# Designing a minibinder against Bacillus Prp

A tyrosine on a loop stands out in a mostly helical site on Prp, the ribosomal processing cysteine protease of Bacillus. This site is the target for a 67-residue minibinder.

Target sequence: MISISILHNNLDHINGFIVDGHANYSSYGEDIVCASVSTITIGTVNAIERFCQVKMQTEVRDGYLKAIIPIDRNDKKGFSKSGHDIQLLLQSMAYTLRDLEKTYAKHIRITTKNI

Starting binder: SRDEEIARRIEELFRRLFELLARPDGDEDEIRRIFVRLARLFERNPEFFFEYAPEFQKALRAAGRRQ

Predicted complex (target, then binder):
């Protein structure tokens, strides 16, 4: 079982995510699911860095990844242009993960958490 | 170049993967191993994720239908 938490701020924007849980390589479905979740999440972190010039703050351990958008003190007046693109990429990631959850419902659990 | 070599490896893995997925009697252990190899290649070479994401999603859906 892979646990995925989508972290929302008080404006209902995605601020980051947490992936926790290990694929047991002795199970066919879990091996594919682990690989897929890693690809989708790491791909999104890299896209945000590449296209939005923002390096997410990451914490990585065996079977655990936490990634958070750095706090921007100058974002008081609303959504910056790079902030808009970041939300698009994170929403695309969340959509893709939920689609994967539909296919592999016994292996993935997605929750939304407010921060 | 290194990028061309990595892309060729990814394409060869997808070609074999879809061959296996198209057969009801395709080797399930080989399917799993190819998915893990693709994921590790993408993890080490994240810039290729976008180029091959559609193929990866298609393969994931096809594999899910076999279960």
């Amino acid at each position: 079982m892979i646990s995925i938490s989508i972290l929302h701020n008080n404006l209902d924007h995605i601020n980051g995510f947490i992936v926790d849980g290990h694929a047991n390589y002795s199970s066919y479905g879990e091996d594919i699911v682990c690989a897929s979740v890693s690809t989708i999440t790491i791909g999104t972190v890299n896209a945000i860095e590449r296209f939005c010039q923002v390096k997410m703050q990451t914490e990585v351990r065996d079977g655990y990844l936490k990634a958070i958008i750095p706090i921007d003190r100058n974002d008081k007046k609303g959504f910056s242009k790079s902030g808009h693109d970041i939300q698009l990429l994170l929403q695309s990631m969340a959509y893709t993960l939920r689609d994967l959850e539909k296919t592999y419902a016994k292996h993935i659990r997605i929750t939304t958490k407010n921060i | 170049s290194r990028d061309e070599e990595i892309a060729r490896r990814i394409e060869e893995l997808f070609r074999r993967l879809f061959e296996l997925l198209a057969r009801p009697d395709g080797d399930e252990d080989e399917i799993r191993r190819i998915f893990v190899r693709l994921a590790r290649l993408f993890e080490r070479n994240p810039e290729f994720f976008f180029e091959y994401a559609p193929e990866f999603q298609k393969a994931l859906r096809a594999a899910g239908r076999r279960q």

All structures and outcomes here come from computer predictions of the interface, not from measurements. Each candidate is built from, and compared with, the current lead, meaning the best design so far.

## p.Glu43Gln and p.Leu60Tyr

The starting binder has no reliable placement, so its contacts are unknown. What happens when Glu43 in its second helix becomes glutamine and Leu60 in its third becomes tyrosine?

Predicted binding is much stronger, and both swaps carry forward. Gln43 meets target Ile42 and makes a backbone hydrogen bond with Asn46. Tyr60 lies against target Asp99, Leu100 and Tyr104, with a hydrogen bond to Asp99 and a backbone one with Tyr104. Together they plausibly anchor both helices.

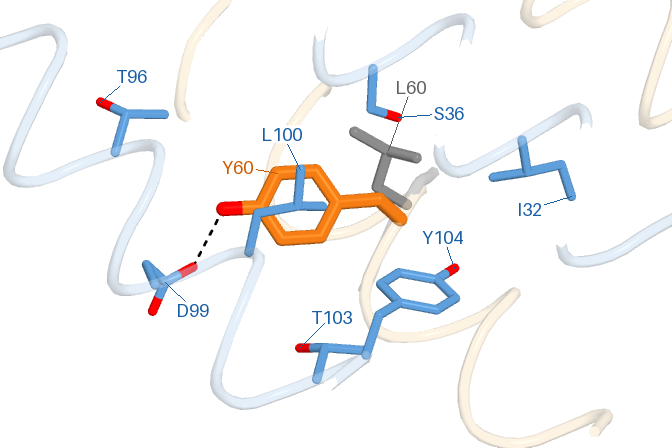
The p.Leu60Tyr swap, old side chain gray and new orange, with target residues including Asp99, Leu100 and Tyr104 in blue. Throughout, dashed lines are the polar contacts of just the one model drawn; the description keeps to bonds found in a majority of the models.

## p.Pro46Leu and p.Arg66Tyr

In binder helix 3, Pro46 rests on target Asn46, Ala47 and Arg50, while Arg66 grazes target Tyr28. How do leucine and tyrosine compare?

This candidate is predicted to bind much worse and cannot be placed reliably. Proline's compact ring may matter, though either swap could be responsible.

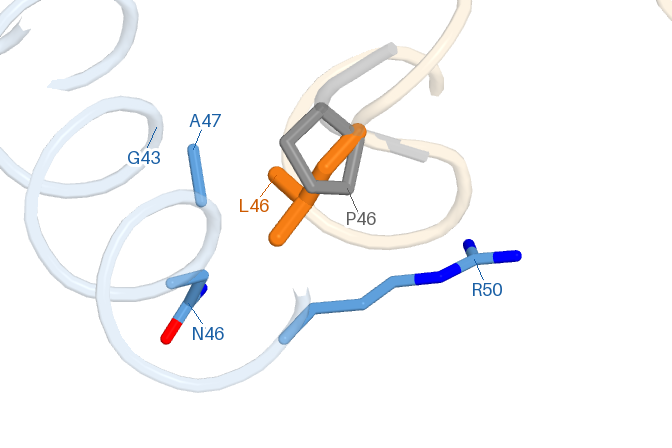
The p.Pro46Leu swap beside target Asn46, Ala47 and Arg50.

## p.Phe56Lys

Binder Phe56, in helix 3, covers target Ser36, Thr39 and Ile40. What does lysine do here?

It is predicted to weaken binding greatly, leaving no dependable pose. Burying a charge against these uncharged residues probably costs too much.

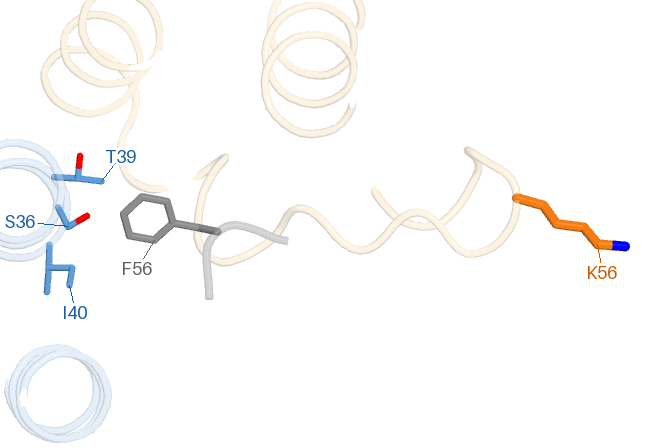
The p.Phe56Lys swap, overlaid on the earlier pose, with target Ser36, Thr39 and Ile40.

## p.Arg32Tyr

Binder Arg32, in helix 2, forms a salt bridge with target Asp31. How does tyrosine fare?

The candidate is predicted to bind better and becomes the current lead. Tyr32 touches Asp31 without the bridge, and binder Ala39 loosens from target Ala35. These contacts do not explain the gain.

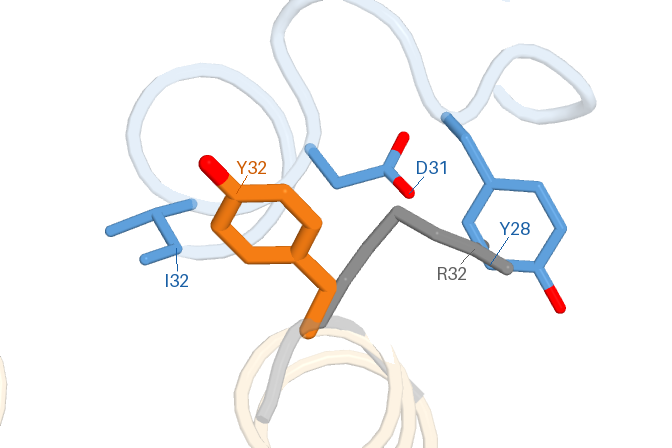
The p.Arg32Tyr swap near target Tyr28, Asp31 and Ile32.

## p.Phe35Ala and p.Glu47Lys

Binder Phe35 (helix 2) leans on target Ile32, and Glu47 (helix 3) pairs with target Arg50. What follows from shrinking one and reversing the other's charge?

Predicted binding is far weaker, with no settled pose. Lost hydrophobic contact and repulsion from Arg50 are both plausible causes.

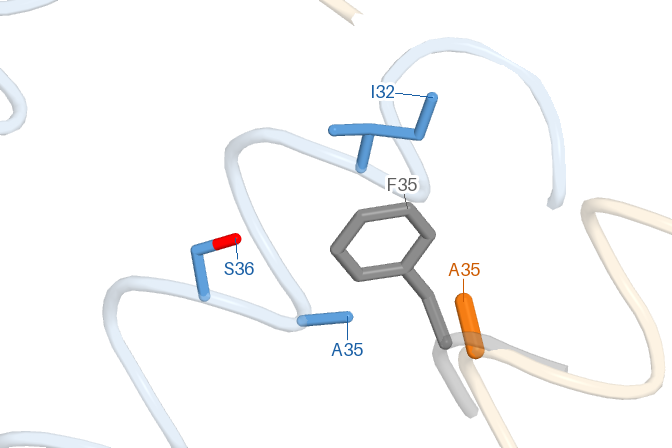
The p.Phe35Ala swap, overlaid on the earlier pose, with target Ile32, Ala35 and Ser36.

## p.Phe35Thr

What if binder Phe35 alone changes, trading its ring against target Ile32 for threonine?

The swap is predicted to weaken binding sharply. Thr35 touches target Ala35 instead, suggesting that a small side chain cannot cover Ile32.

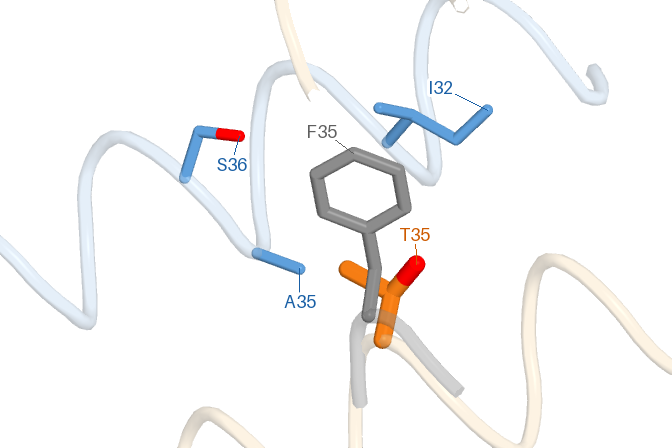
The p.Phe35Thr swap beside target Ile32, Ala35 and Ser36.

## p.Tyr60Leu and p.Arg61Lys

Binder Tyr60 and Arg61 both engage target Asp99, by hydrogen bond and salt bridge respectively. How do leucine and lysine serve?

The candidate is predicted to bind far worse, and its placement is uncertain. Leucine lacks the hydroxyl and lysine has fewer hydrogen-bond donors, so the hold on Asp99 may suffer twice.

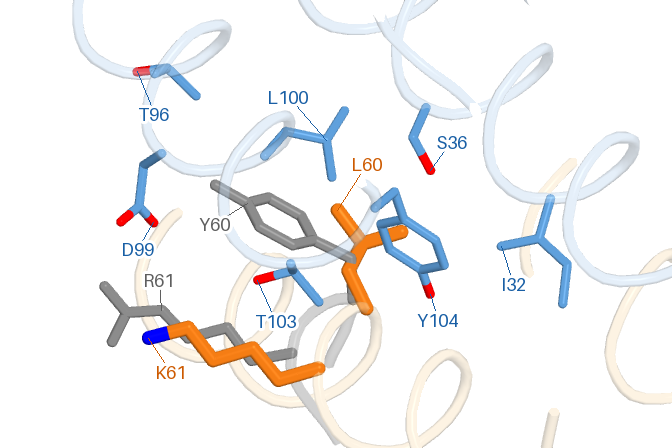
The p.Tyr60Leu and p.Arg61Lys swaps near target Asp99, Leu100 and Tyr104.

## p.Ala39Gln and p.Phe50Trp

Binder Ala39 (helix 2) brushes target Ala35 and Thr39, while Phe50 (helix 3) sits on target Ala47 and Leu89. What does enlarging both do?

Predicted binding is much weaker, and no clear pose emerges. Either larger side chain may crowd the interface.

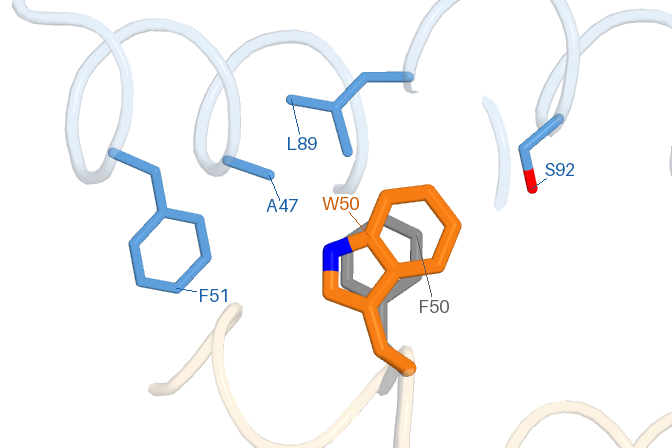
The p.Phe50Trp swap, overlaid on the earlier pose, with target Ala47, Phe51 and Leu89.

## p.Phe50Leu and p.Ala63Ser

In binder helix 3, Phe50 meets target Ala47 and Leu89, and Ala63 meets target Ile32. What comes of leucine and serine?

The pair is predicted to weaken binding greatly, with no trustworthy placement. Leucine may underfill its patch, or serine's hydroxyl may sit poorly against nonpolar Ile32.

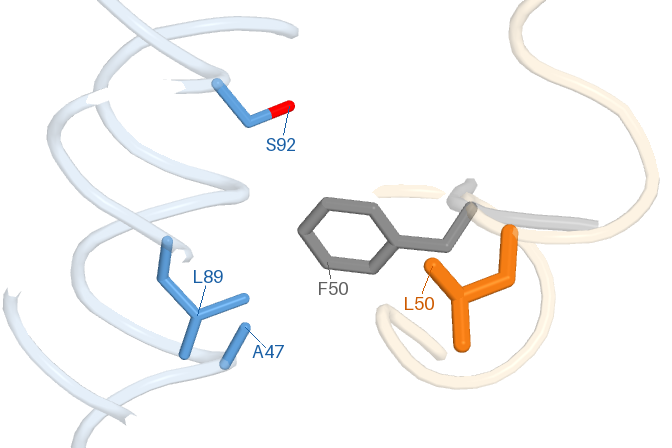
The p.Phe50Leu swap, overlaid on the earlier pose, with target Ala47, Leu89 and Ser92.

## p.Ala53Leu

Binder Ala53, in helix 3, makes no consistent target contact. Does leucine change anything?

It is predicted to strengthen binding and is kept. Leu53 just reaches target Thr96, and binder Gln67 picks up target Gly29. Leucine may fill spare space, though such light contact is thin evidence.

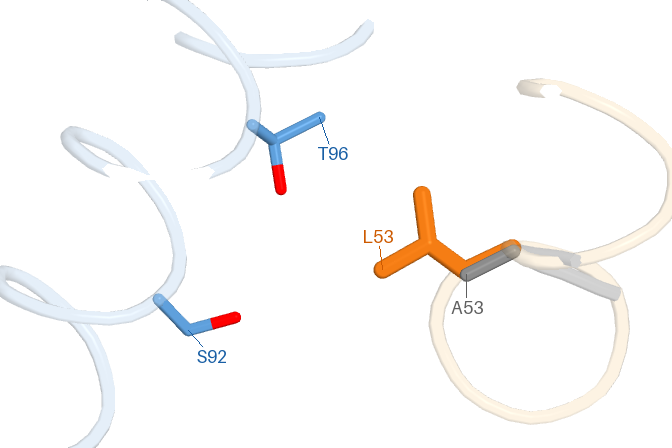
The p.Ala53Leu swap near target Ser92 and Thr96.

## p.Glu28Val and p.Pro46Gln

Binder Glu28 (helix 2) lies against target Tyr28, and Pro46 against target Asn46, Ala47 and Arg50. How do valine and glutamine fare?

Predicted binding is far weaker, and the pose is unresolved. Losing proline is again a suspect, but valine is also a poor helix former.

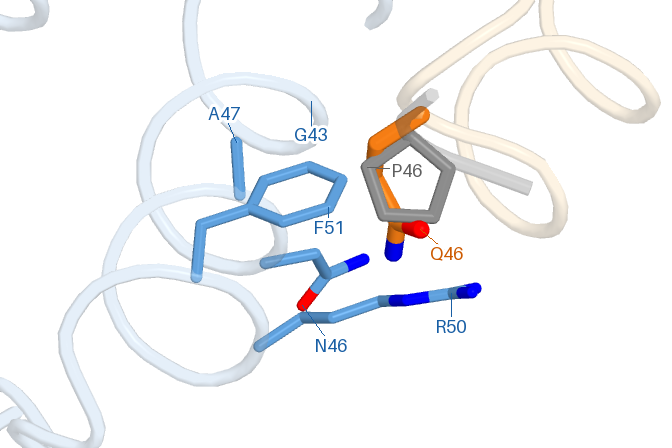
The p.Pro46Gln swap beside target Asn46, Ala47 and Arg50.

## p.Tyr32Arg and p.Phe49Leu

Binder Tyr32 touches target Asp31, and Phe49 (helix 3) touches target Thr39 and Ile40. What happens with arginine and leucine?

This candidate is predicted to bind better and takes over as the current lead. Arg32 restores the salt bridge, and Leu49 settles on target Gly43. Binder Ala39 regains target Ala35, while Gln67 leaves target Gly29. Since tyrosine earlier outperformed arginine, leucine's fit over the glycine may be the benefit, but it is not tested alone.

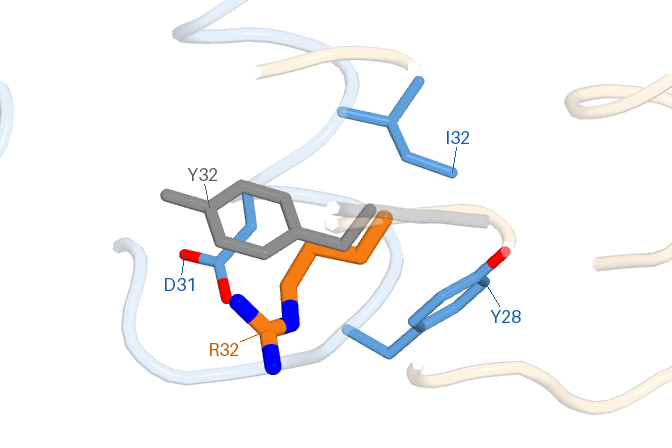
The p.Tyr32Arg swap near target Tyr28, Asp31 and Ile32.

## p.Pro46Gln and p.Arg61Tyr

Binder Pro46 nestles by target Asn46, Ala47 and Arg50, and Arg61 pairs with target Asp99. What do glutamine and tyrosine bring?

They are predicted to weaken binding greatly, leaving no convincing pose. Tyrosine cannot form the salt bridge and glutamine lacks proline's rigidity, so either could contribute.

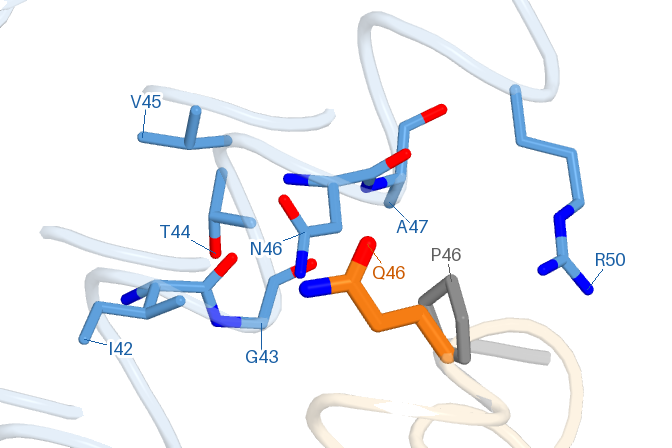
The p.Pro46Gln swap, overlaid on the earlier pose, with target Gly43, Asn46, Ala47 and Arg50.

## p.Glu28Leu and p.Ala63Leu

Binder Glu28 hydrogen-bonds to target Tyr28, and Ala63 touches target Ile32. What if both become leucine?

Predicted binding is much weaker. Both leucines keep those neighbors, but the hydrogen bond disappears. Binder Phe35 and Gln43 gain contacts, while Phe56 loses target Ile40 and Tyr60 stops packing against target Asp99. Extra bulk at position 63 may displace helix 3.

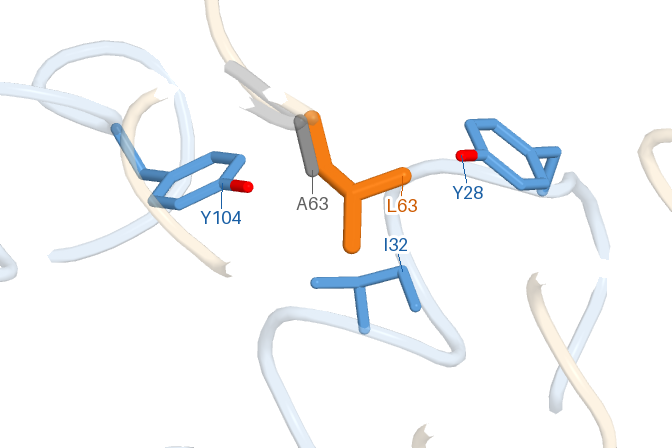
The p.Ala63Leu swap among target Tyr28, Ile32 and Tyr104.

## p.Tyr60Leu

Binder Tyr60 contacts target Asp99, Leu100 and Tyr104. What does restoring leucine do by itself?

The candidate is predicted to bind far worse. Leu60 keeps Leu100 and Tyr104 and adds target Ser36, but loses Asp99. Binder Phe56 and Ala63 also lose target Ile40 and Ile32, respectively. Tyrosine's reach and hydroxyl probably help seat the whole helix.

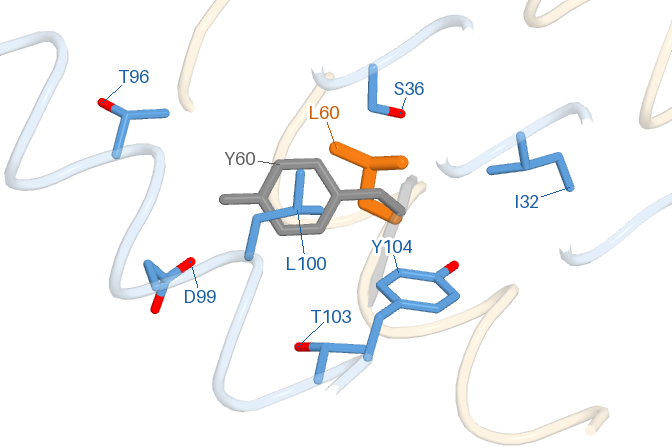
The p.Tyr60Leu swap among target Ser36, Asp99, Leu100 and Tyr104.

## p.Phe42Tyr

Binder Phe42, in helix 2, rests on target Thr39. What difference does an added hydroxyl make?

It is predicted to weaken binding substantially. Tyr42 still meets Thr39, though binder Ala39 loses target Ala35. The contacts do little to explain so large an effect.

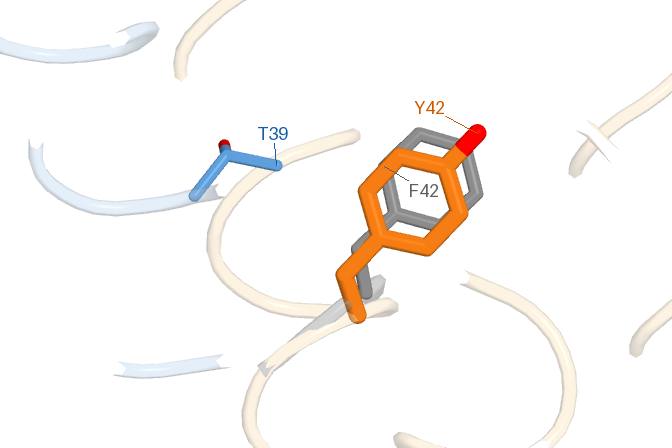
The p.Phe42Tyr swap beside target Thr39.

## p.Arg32Val and p.Gly64Gln

Binder Arg32 pairs with target Asp31, and Gly64 (helix 3) makes a backbone hydrogen bond with target Tyr104. How do valine and glutamine compare?

Predicted binding is weaker. Val32 touches target Tyr28 and Asp31 without a salt bridge, while Gln64 keeps the backbone bond and lies against target Thr103 and Tyr104. Other contacts shift, with binder Ala39 and Ala63 losing theirs. Tyr32 did well without the bridge, so valine's shape or altered seating seems a likelier cause.

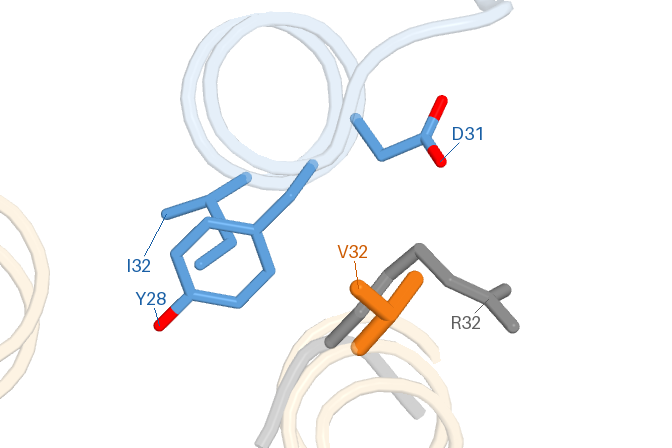
The p.Arg32Val swap near target Tyr28, Asp31 and Ile32.

## What Prp wants from a binder

The best design carries p.Glu43Gln, p.Phe49Leu, p.Ala53Leu and p.Leu60Tyr, and is predicted to bind far better than the start.

Final binder: SRDEEIARRIEELFRRLFELLARPDGDEDEIRRIFVRLARLFQRNPEFLFEYLPEFQKAYRAAGRRQ

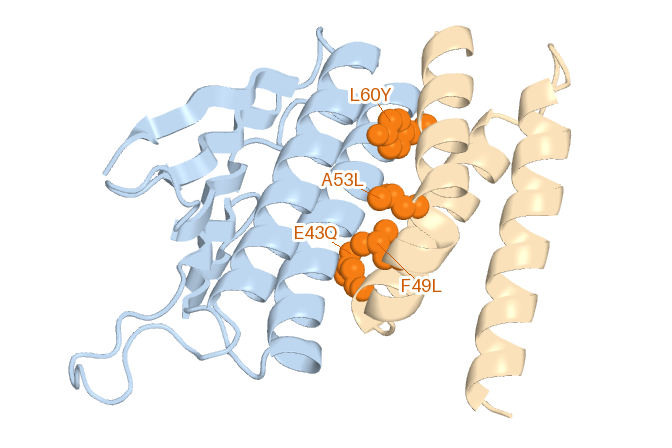
The final complex, target pale blue and binder pale orange, with side chains that differ from the start as orange spheres.

The predictions favor tyrosine at binder position 60, hydrogen-bonding to target Asp99 beside Leu100 and Tyr104. They also favor phenylalanines at 35, 42 and 56, covering the target helix from Ile32 to Ile40, and leucine at 53. Single swaps support each choice.

Paired swaps give less direct support to binder Gln43, Pro46, Leu49 and Phe50, to small alanines at 39 and 63, and to Glu28, Glu47 and Arg61 opposite target Tyr28, Arg50 and Asp99. Binder position 32 accepts arginine or tyrosine.

The predictions disfavor lysine at binder position 56, a small residue at 35, an added hydroxyl at 42 and leucine at 60. They also suggest caution about replacing Pro46 or adding bulk where the binder's alanines already meet the target.